# A minibinder for a plastocyanin/azurin family copper binding protein

The target was a copper binding protein of the plastocyanin/azurin family, from Verrucomicrobiota.

Target sequence: MIQMKLKTTLVALAASLSAVLANAAEVTVTADDTMRFDTATIEATAGEPLTIVFKNQGSLPKAAMGHNLVVLKPGSDLATFGNAAVTAAANEYIPTQPDLAAQVLGHSKLLGPKESDTFILTFDAPGEYPFLCSFPGHWALMKGAIVVK

Starting binder sequence: EEARIRPEGDFYKVEIRLNYNGKDRFMILAFPRDDIENSLKDARFMLEALAKELPELRDFFERIYEEVKRFVEENR

Predicted complex (target, then binder):
């Protein structure tokens, strides 16, 4: 009796895990020494997790050409956020003041050369979610949107 | 070492060729034209960080900053 129930539970759990892995969305975004992301648009679906793999393919030192990927709420102003982020060096250029911190939905670490970081987001609603690199000055070229359906 | 500075659309762009760790590198810095004060702050930060990390090229990066400052001031 107990052994049959345990075997049935294990099979159902294994099938559920396989189904979840088959549907996981993933995107790779790269940055380099030309102060660019390799894309300005990422697509996602509301309610479904998105795995973002971020890679710095550059070779210049982190203190001079560091990169992160920072995702903001819809309606956030990239220039205002990026200019304010310059004072947050001690927090990898992620602002800690409440009104700015509340705009951040997720972010990578600040990457040096050849480094990589992975993070996962699930979006509550359709919309356009801005993203940028918050290293000082980088938002000028390093910006885009996650288009959530 | 070579740098080319120009306005392009809404930006000042600086294209830089240099040697780092025995390899030739190409890099681009860009600054918004419509926010003069922040453009100078960003240029100073990025070029000072490069000069600090590559001290043998300090005079080169200082020259680039002076060129950026001149370009920004001409578009006031």
């Amino acid at each position: 009796m107990i052994q049959m129930k345990l075997k049935t539970t294990l099979v159902a759990l294994a099938a559920s895990l396989s189904a979840v892995l088959a549907n996981a969305a993933e995107v790779t975004v790269t940055a380099d020494d030309t102060m660019r992301f390799d894309t300005a648009t990422i697509e996602a679906t509301a309610g479904e997790p998105l795995t973002i793999v971020f890679k710095n393919q550059g070779s210049l030192p982190k203190a001079a050409m560091g990169h992160n990927l920072v995702v903001l709420k819809p309606g956030s102003d990239l220039a205002t956020f990026g200019n304010a982020a310059v004072t947050a060096a001690a927090n990898e250029y992620i602002p800690t003041q409440p009104d700015l911190a509340a705009q951040v939905l997720g972010h990578s670490k600040l990457l040096g050369p050849k480094e990589s970081d992975t993070f996962i987001l699930t979006f509550d609603a359709p919309g356009e979610y801005p993203f940028l690199c918050s290293f000082p000055g980088h938002w000028a070229l390093m910006k885009g949107a996650i288009v959530v359906k | 070492e070579e740098a080319r500075i120009r306005p392009e659309g809404d930006f000042y762009k600086v294209e830089i060729r240099l040697n780092y760790n025995g390899k030739d590198r190409f890099m681009i810095l860009a600054f918004p034209r419509d926010d003069i004060e922040n453009s100078l702050k960003d240029a100073r930060f990025m070029l000072e960080a490069l000069a600090k990390e590559l001290p043998e090229l300090r005079d080169f990066f200082e020259r680039i900053y002076e060129e950026v400052k001149r370009f920004v001031e001409e578009n006031r």

Every structure and binding effect described here was computed, and none was measured.

## The binder's third strand and its helix

We began with M27K, in the binder's third strand, and predicted binding was weaker than for the starting design. The substitution traded a flexible, hydrophobic methionine for a lysine of similar reach with a positive charge at its tip. Neither sequence could be placed on the target with any certainty, so there were no trustworthy contacts to explain the loss. The starting design remained the template, meaning the best design so far and the one on which the next variant was built.

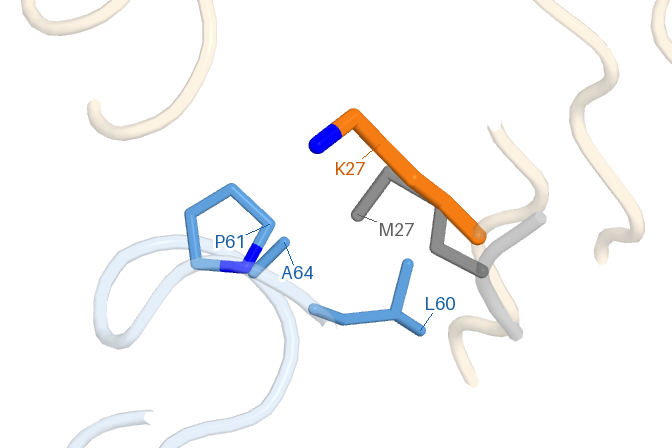
M27K is shown near target L60, P61 and A64, with the old binder laid onto the new pose, the old side chain in gray, the new one in orange and the target's residues in blue. Only one of the repeated predictions is pictured each time, with dashes for its possible hydrogen bonds; the discussion ignores those that don't recur across predictions.

Over in the binder's helix, A49W left predicted binding about the same. Going from alanine to tryptophan adds a great deal of surface that could be buried, but that pays only if the ring has somewhere to settle. The binder still had no well-defined position on the target, and the template kept A49.

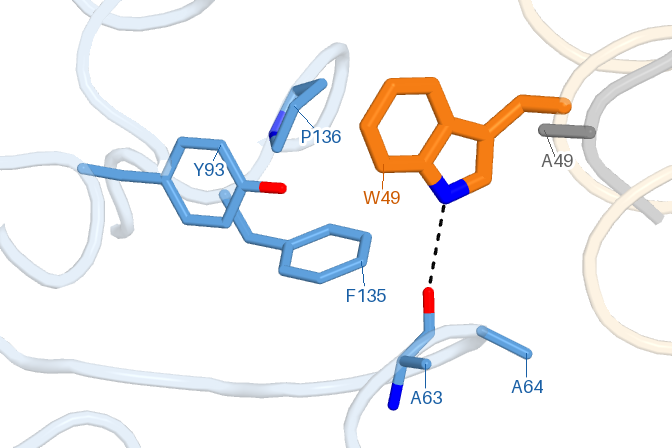
A49W is shown with target A63, A64, Y93, F135 and P136, the old binder overlaid on the new pose.

Back in the third strand, F26K made predicted binding far stronger. The binder now took up a credible position on the target, in which K26 only brushed target D33 and T34. It would be tempting to imagine a salt bridge between the lysine and that aspartate, but none appeared. Perhaps a looser electrostatic attraction helped, or perhaps removing the phenyl ring let the strand approach the target's loop. Such light contact did not by itself account for so large a gain. This variant became the template.

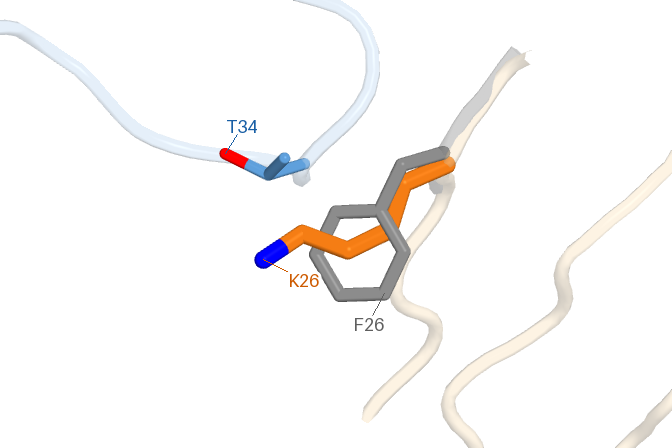
F26K is shown beside target T34.

One residue along, M27A also gave far stronger predicted binding. The methionine had rested against target D33 and L60, whereas the alanine hardly reached either. Elsewhere, binder L54, in a loop, gained a contact with target P61.

Why would less contact at a position help? A reasonable inference is that the methionine had acted as a spacer, and that trimming it to a methyl group let other parts of the binder settle against the target. A side chain can touch the target and still be in the way. The template now carried both F26K and M27A.

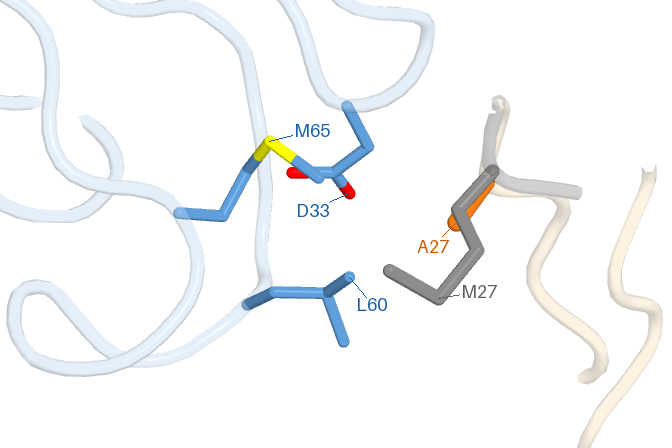
M27A is shown among target D33, L60 and M65.

## The strands facing target D33, S59 and L60

With L18F, in the binder's second strand, predicted binding was essentially unchanged. The leucine had only grazed target L60, and the larger phenylalanine lay properly against it. Binder L29 also picked up a contact with target M35. Both were chemically sensible pairings of hydrophobic side chains, yet the added packing brought no clear benefit, and L18 stayed.

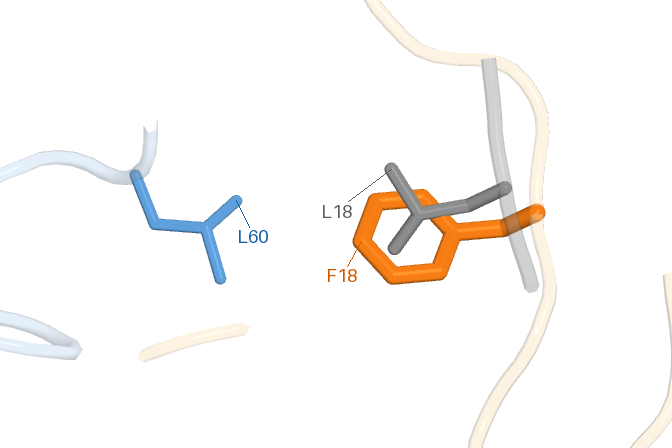
L18F is shown next to target L60.

The third-strand substitution I28A likewise made little difference to predicted binding. Binder I28 had formed a hydrogen bond from its backbone to the backbone of target D33, while also leaning on target T34. Alanine preserved both interactions, and the neighbouring binder residue, A27, came into closer contact with D33. A bond between backbones requires no particular side chain, which probably explains why most of the isoleucine was dispensable. With nothing gained, the template kept I28.

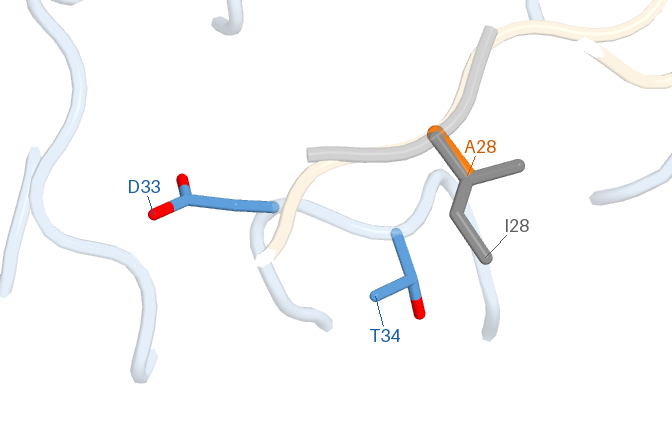
I28A is shown with target D33 and T34.

Predicted binding became far weaker with R25V, earlier in the same strand. The arginine had lain against target S59 and made a hydrogen bond to it. Valine, which is short and has no polar group in its side chain, gave up both interactions and touched target L60 instead. The likely lesson was that the long, polar reach to S59 mattered much more than another hydrophobic contact with L60. R25 was retained.

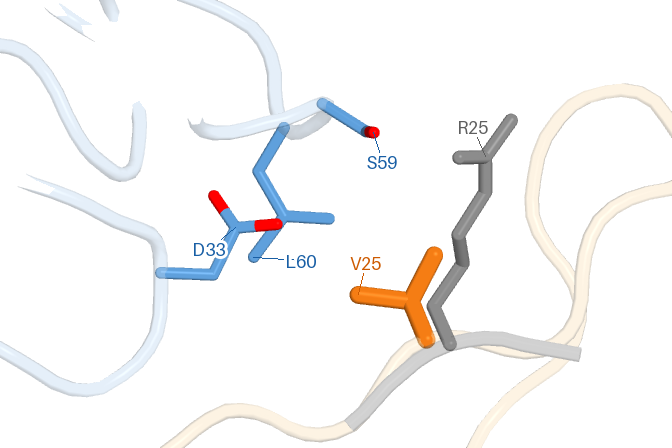
R25V is shown near target D33, S59 and L60.

Then came A27Y, and predicted binding was far weaker than the template's. Where the alanine had sat lightly beside target D33 and L60, the tyrosine left the binder without any dependable placement. That fitted the idea of a cramped site: alanine had done much better than methionine, lysine had done worse than methionine in the starting background, and a rigid aromatic ring presumably could not be accommodated. The template kept A27.

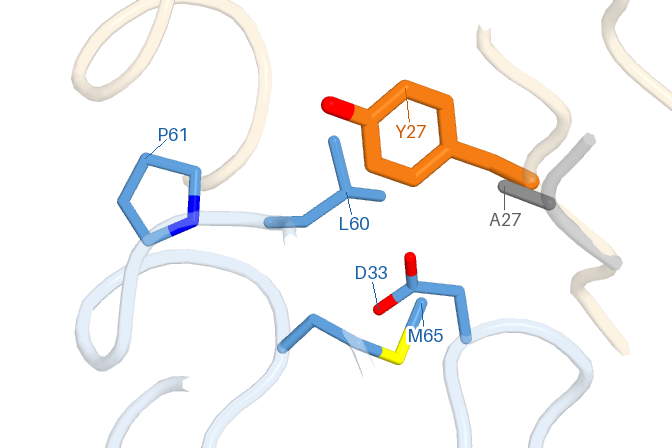
A27Y is shown with target D33, L60, P61 and M65, the variant laid onto the earlier design's pose.

## The target's stretch from P136 to K143

In the binder's second strand, F11R weakened predicted binding. The phenylalanine had been nestled against A140 and L141, in a helical part of the target. Arginine kept the contact with L141 and even made a hydrogen bond to the backbone of A140, but it also brought a positive charge close to target K143. Farther away, binder L54 lost its contact with target P61. Repulsion, a shift in how the binder sat, or both may have outweighed the new bond, and the variant was set aside.

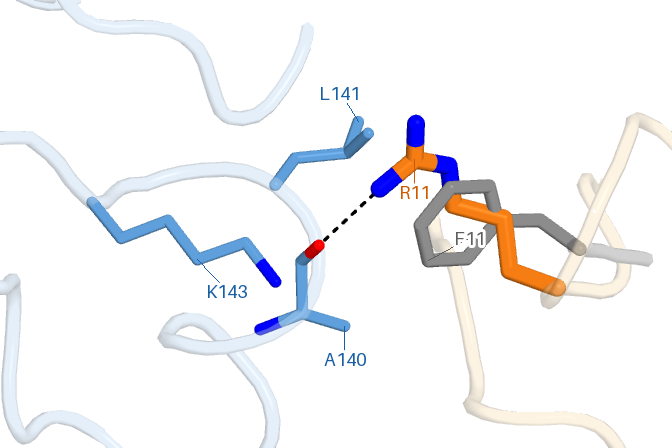
F11R is shown alongside target A140, L141 and K143.

At the same position, F11L strengthened predicted binding. Leucine made only glancing contact with target A140 and L141, less than the phenylalanine had, so the gain could not be read from added packing. One interpretation covered all three residues seen here: the site suited a moderately sized, uncharged side chain, with less bulk than phenylalanine and none of arginine's conflict with target K143. F11L joined F26K and M27A in the template.

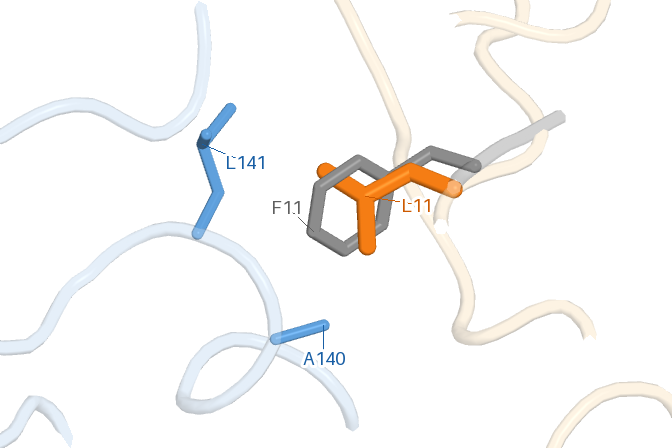
F11L is shown alongside target A140 and L141.

The helix substitution M46H led to weaker predicted binding. The methionine had made light contact with target M35, P136, G137 and H138. Histidine looked better connected locally, since it pressed against P136 and formed hydrogen bonds to that residue's backbone and to H138.

But consider what happened elsewhere: binder E53 came away from target A64, and binder L54 from target P61. Hydrogen bonds demand particular distances and angles, and satisfying them may have tilted the helix at the expense of its far end. Burying a polar ring also carries a cost in lost interactions with water. The template kept M46.

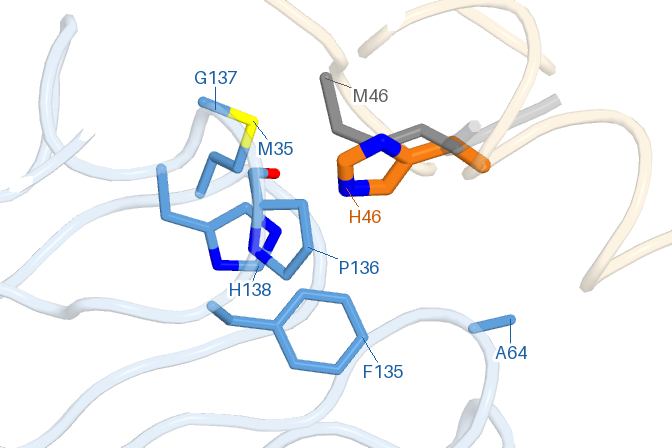
M46H is shown amid target M35, A64, F135, P136, G137 and H138.

For P32K, at the end of the binder's third strand, predicted binding was weaker too. Proline and lysine both rested on target W139 and A140, so the packing partners were the same. The lysine, however, placed its positive charge near target K143, just as arginine had from binder position 11. Seeing this from two positions made charge repulsion a plausible cause, although losing proline's backbone rigidity could also have contributed. P32 stayed in place.

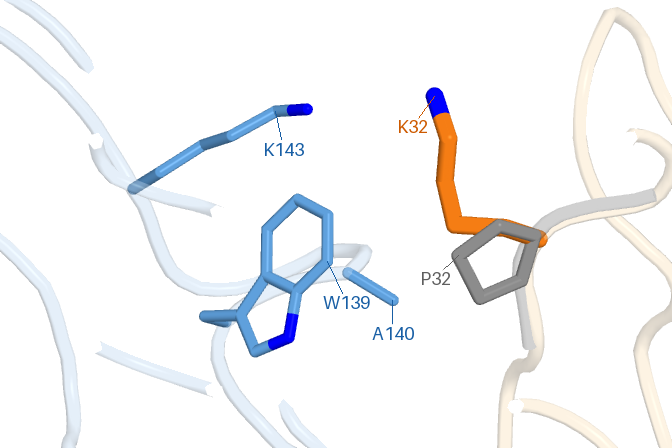
P32K is shown with target W139, A140 and K143.

Returning to the helix, M46A produced far weaker predicted binding. The methionine's contacts with target M35 and P136 through H138 had looked slight, yet with alanine there the binder no longer had a reliable position on the target. Taken together with the histidine result, this suggested a need for flexible, nonpolar bulk, either to fill space at the interface or to support the binder's own helix. The same methionine-to-alanine change that had helped so much at position 27 did the opposite here, and it was not carried forward.

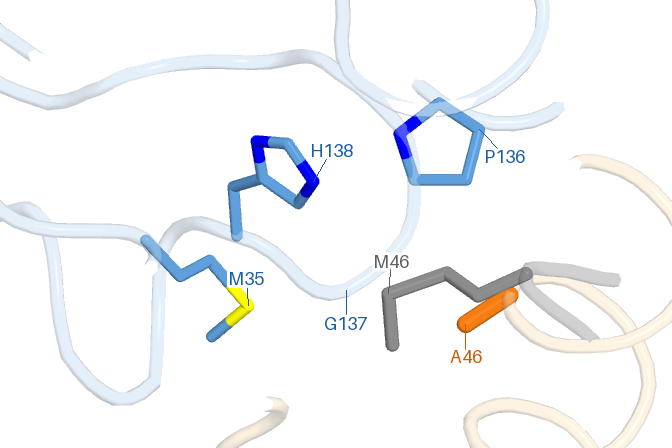
M46A is shown near target M35, P136, G137 and H138, with the variant superimposed on the earlier design's pose.

## A binder loop and the helix near target G137 and N83

N21E, in a binder loop, left predicted binding about where it was. Neither the asparagine nor the glutamate made any lasting contact with the target. The added negative charge presumably faced solvent and had little to attract or repel, so the template was left as it stood.

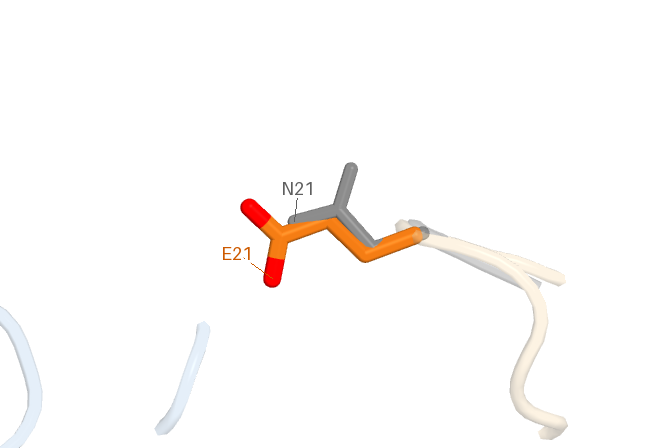
N21E is shown with no target residue close enough to be drawn.

Predicted binding also held steady with D42L, in the binder's helix. The aspartate had sat against target G137, and leucine extended that contact to target P136. Proline and glycine offer a surface that a nonpolar side chain can cover, but covering more of it brought no evident advantage. The position appeared to tolerate quite different chemistries, and D42 was kept.

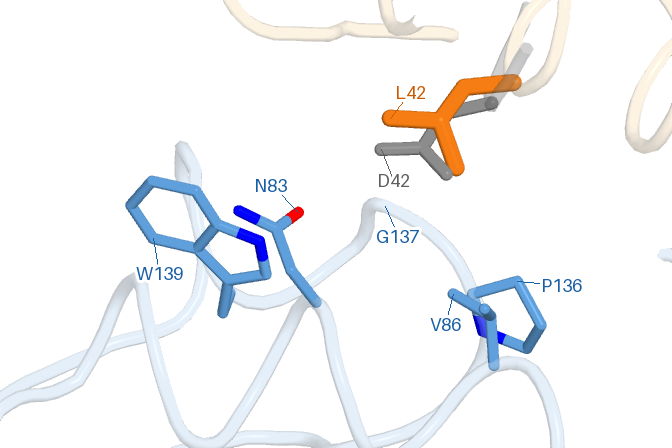
D42L is shown with target N83, V86, P136, G137 and W139.

About one helical turn earlier, N38M had no appreciable effect on predicted binding. Asparagine and methionine each lay against target N83. The asparagine had shown no hydrogen bond to the target, so its amide probably contributed little there that a nonpolar side chain could not replace. The template retained N38.

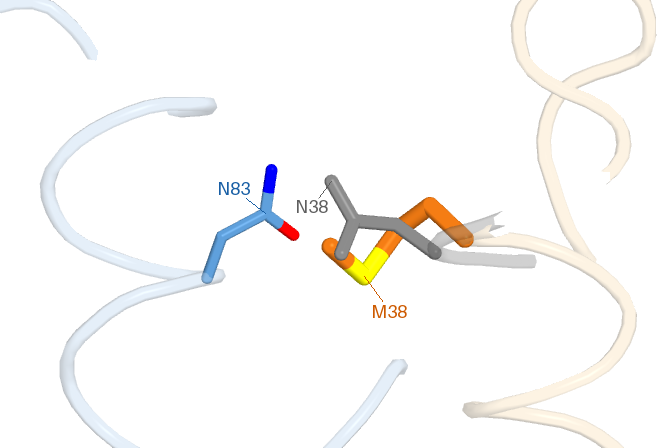
N38M is shown beside target N83.

## The target loop from S59 to P61

With R25Y, in the binder's third strand, predicted binding came out weaker. Tyrosine still lay against target S59, but despite its hydroxyl group it did not reproduce the arginine's hydrogen bond. Binder Y20 also lost its contacts with target L60 and P61, and binder L54 parted from P61. The stiff ring may have disturbed how the binder met this whole loop. Since valine and tyrosine had both lost the bond to S59 and both fared worse, arginine's flexible reach and hydrogen-bonding tip seemed to be what suited the site. R25 remained.

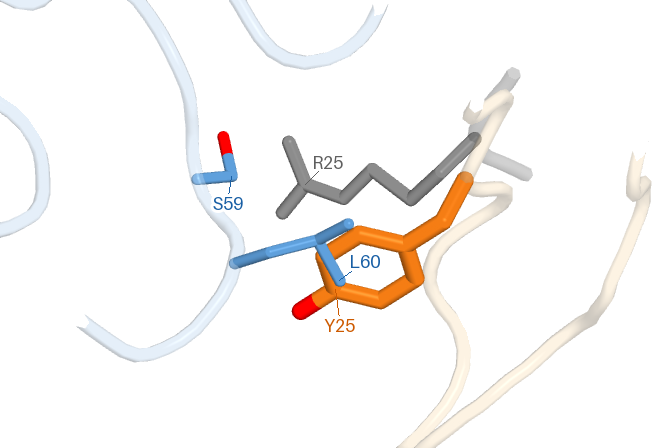
R25Y is shown next to target S59 and L60.

## The whole interface

The best design overall carried F26K, M27A and F11L. Its predicted binding was far stronger than that of the starting design, and its interface was modelled with confidence.

Final binder sequence: EEARIRPEGDLYKVEIRLNYNGKDRKAILAFPRDDIENSLKDARFMLEALAKELPELRDFFERIYEEVKRFVEENR

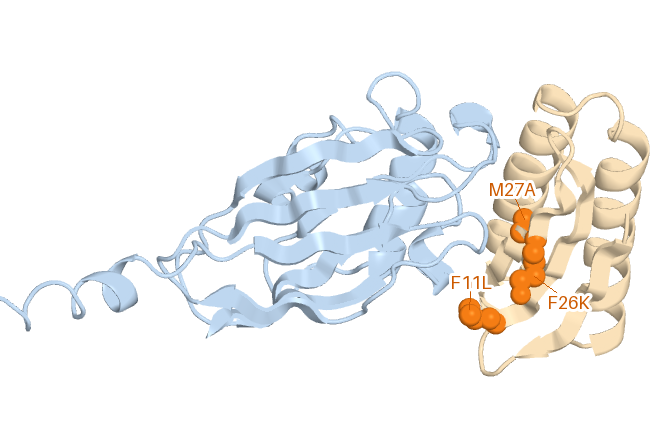
The whole final complex is shown with the target in pale blue, the binder in pale orange and the side chains changed by F11L, F26K and M27A as orange spheres.

So what did this target want from a binder? In the model, the binder's strands carried one part of the interface. R25 hydrogen-bonded to target S59, the backbone of I28 paired with that of target D33, and Y20 covered target L60 and P61. Binder A30 and K13 met target L141, although K13 also lay near the like charge of target R36, and binder P32 rested on target W139 and A140.

The helix and the loop after it carried the other part. Binder N38 and D42 touched target N83 and G137 respectively, and binder F45 lay against target F135 and P136. Binder A49, L50, E53 and L54 between them covered the nonpolar patch formed by target P61, A63 and A64. Several of these positions, including Y20 and F45, were never varied, so their importance was suggested only by the structure.

The predictions favored arginine at binder position 25, lysine over phenylalanine at 26, and a very small side chain at 27. They favored a medium-sized hydrophobic residue at 11, proline over lysine at 32, and methionine's pliable, nonpolar bulk at 46. They were indifferent to the substitutions tried at 18, 21, 28, 38 and 42.

They disfavored bulk at binder position 27, positive charge near target K143, and losing the hydrogen bond to target S59. Nor did they reward new local hydrogen bonds that came with lost packing around target P61. Above all, they favored side chains that appeared to let the binder settle as a whole: each of the three retained substitutions left a residue that itself touched the target only lightly.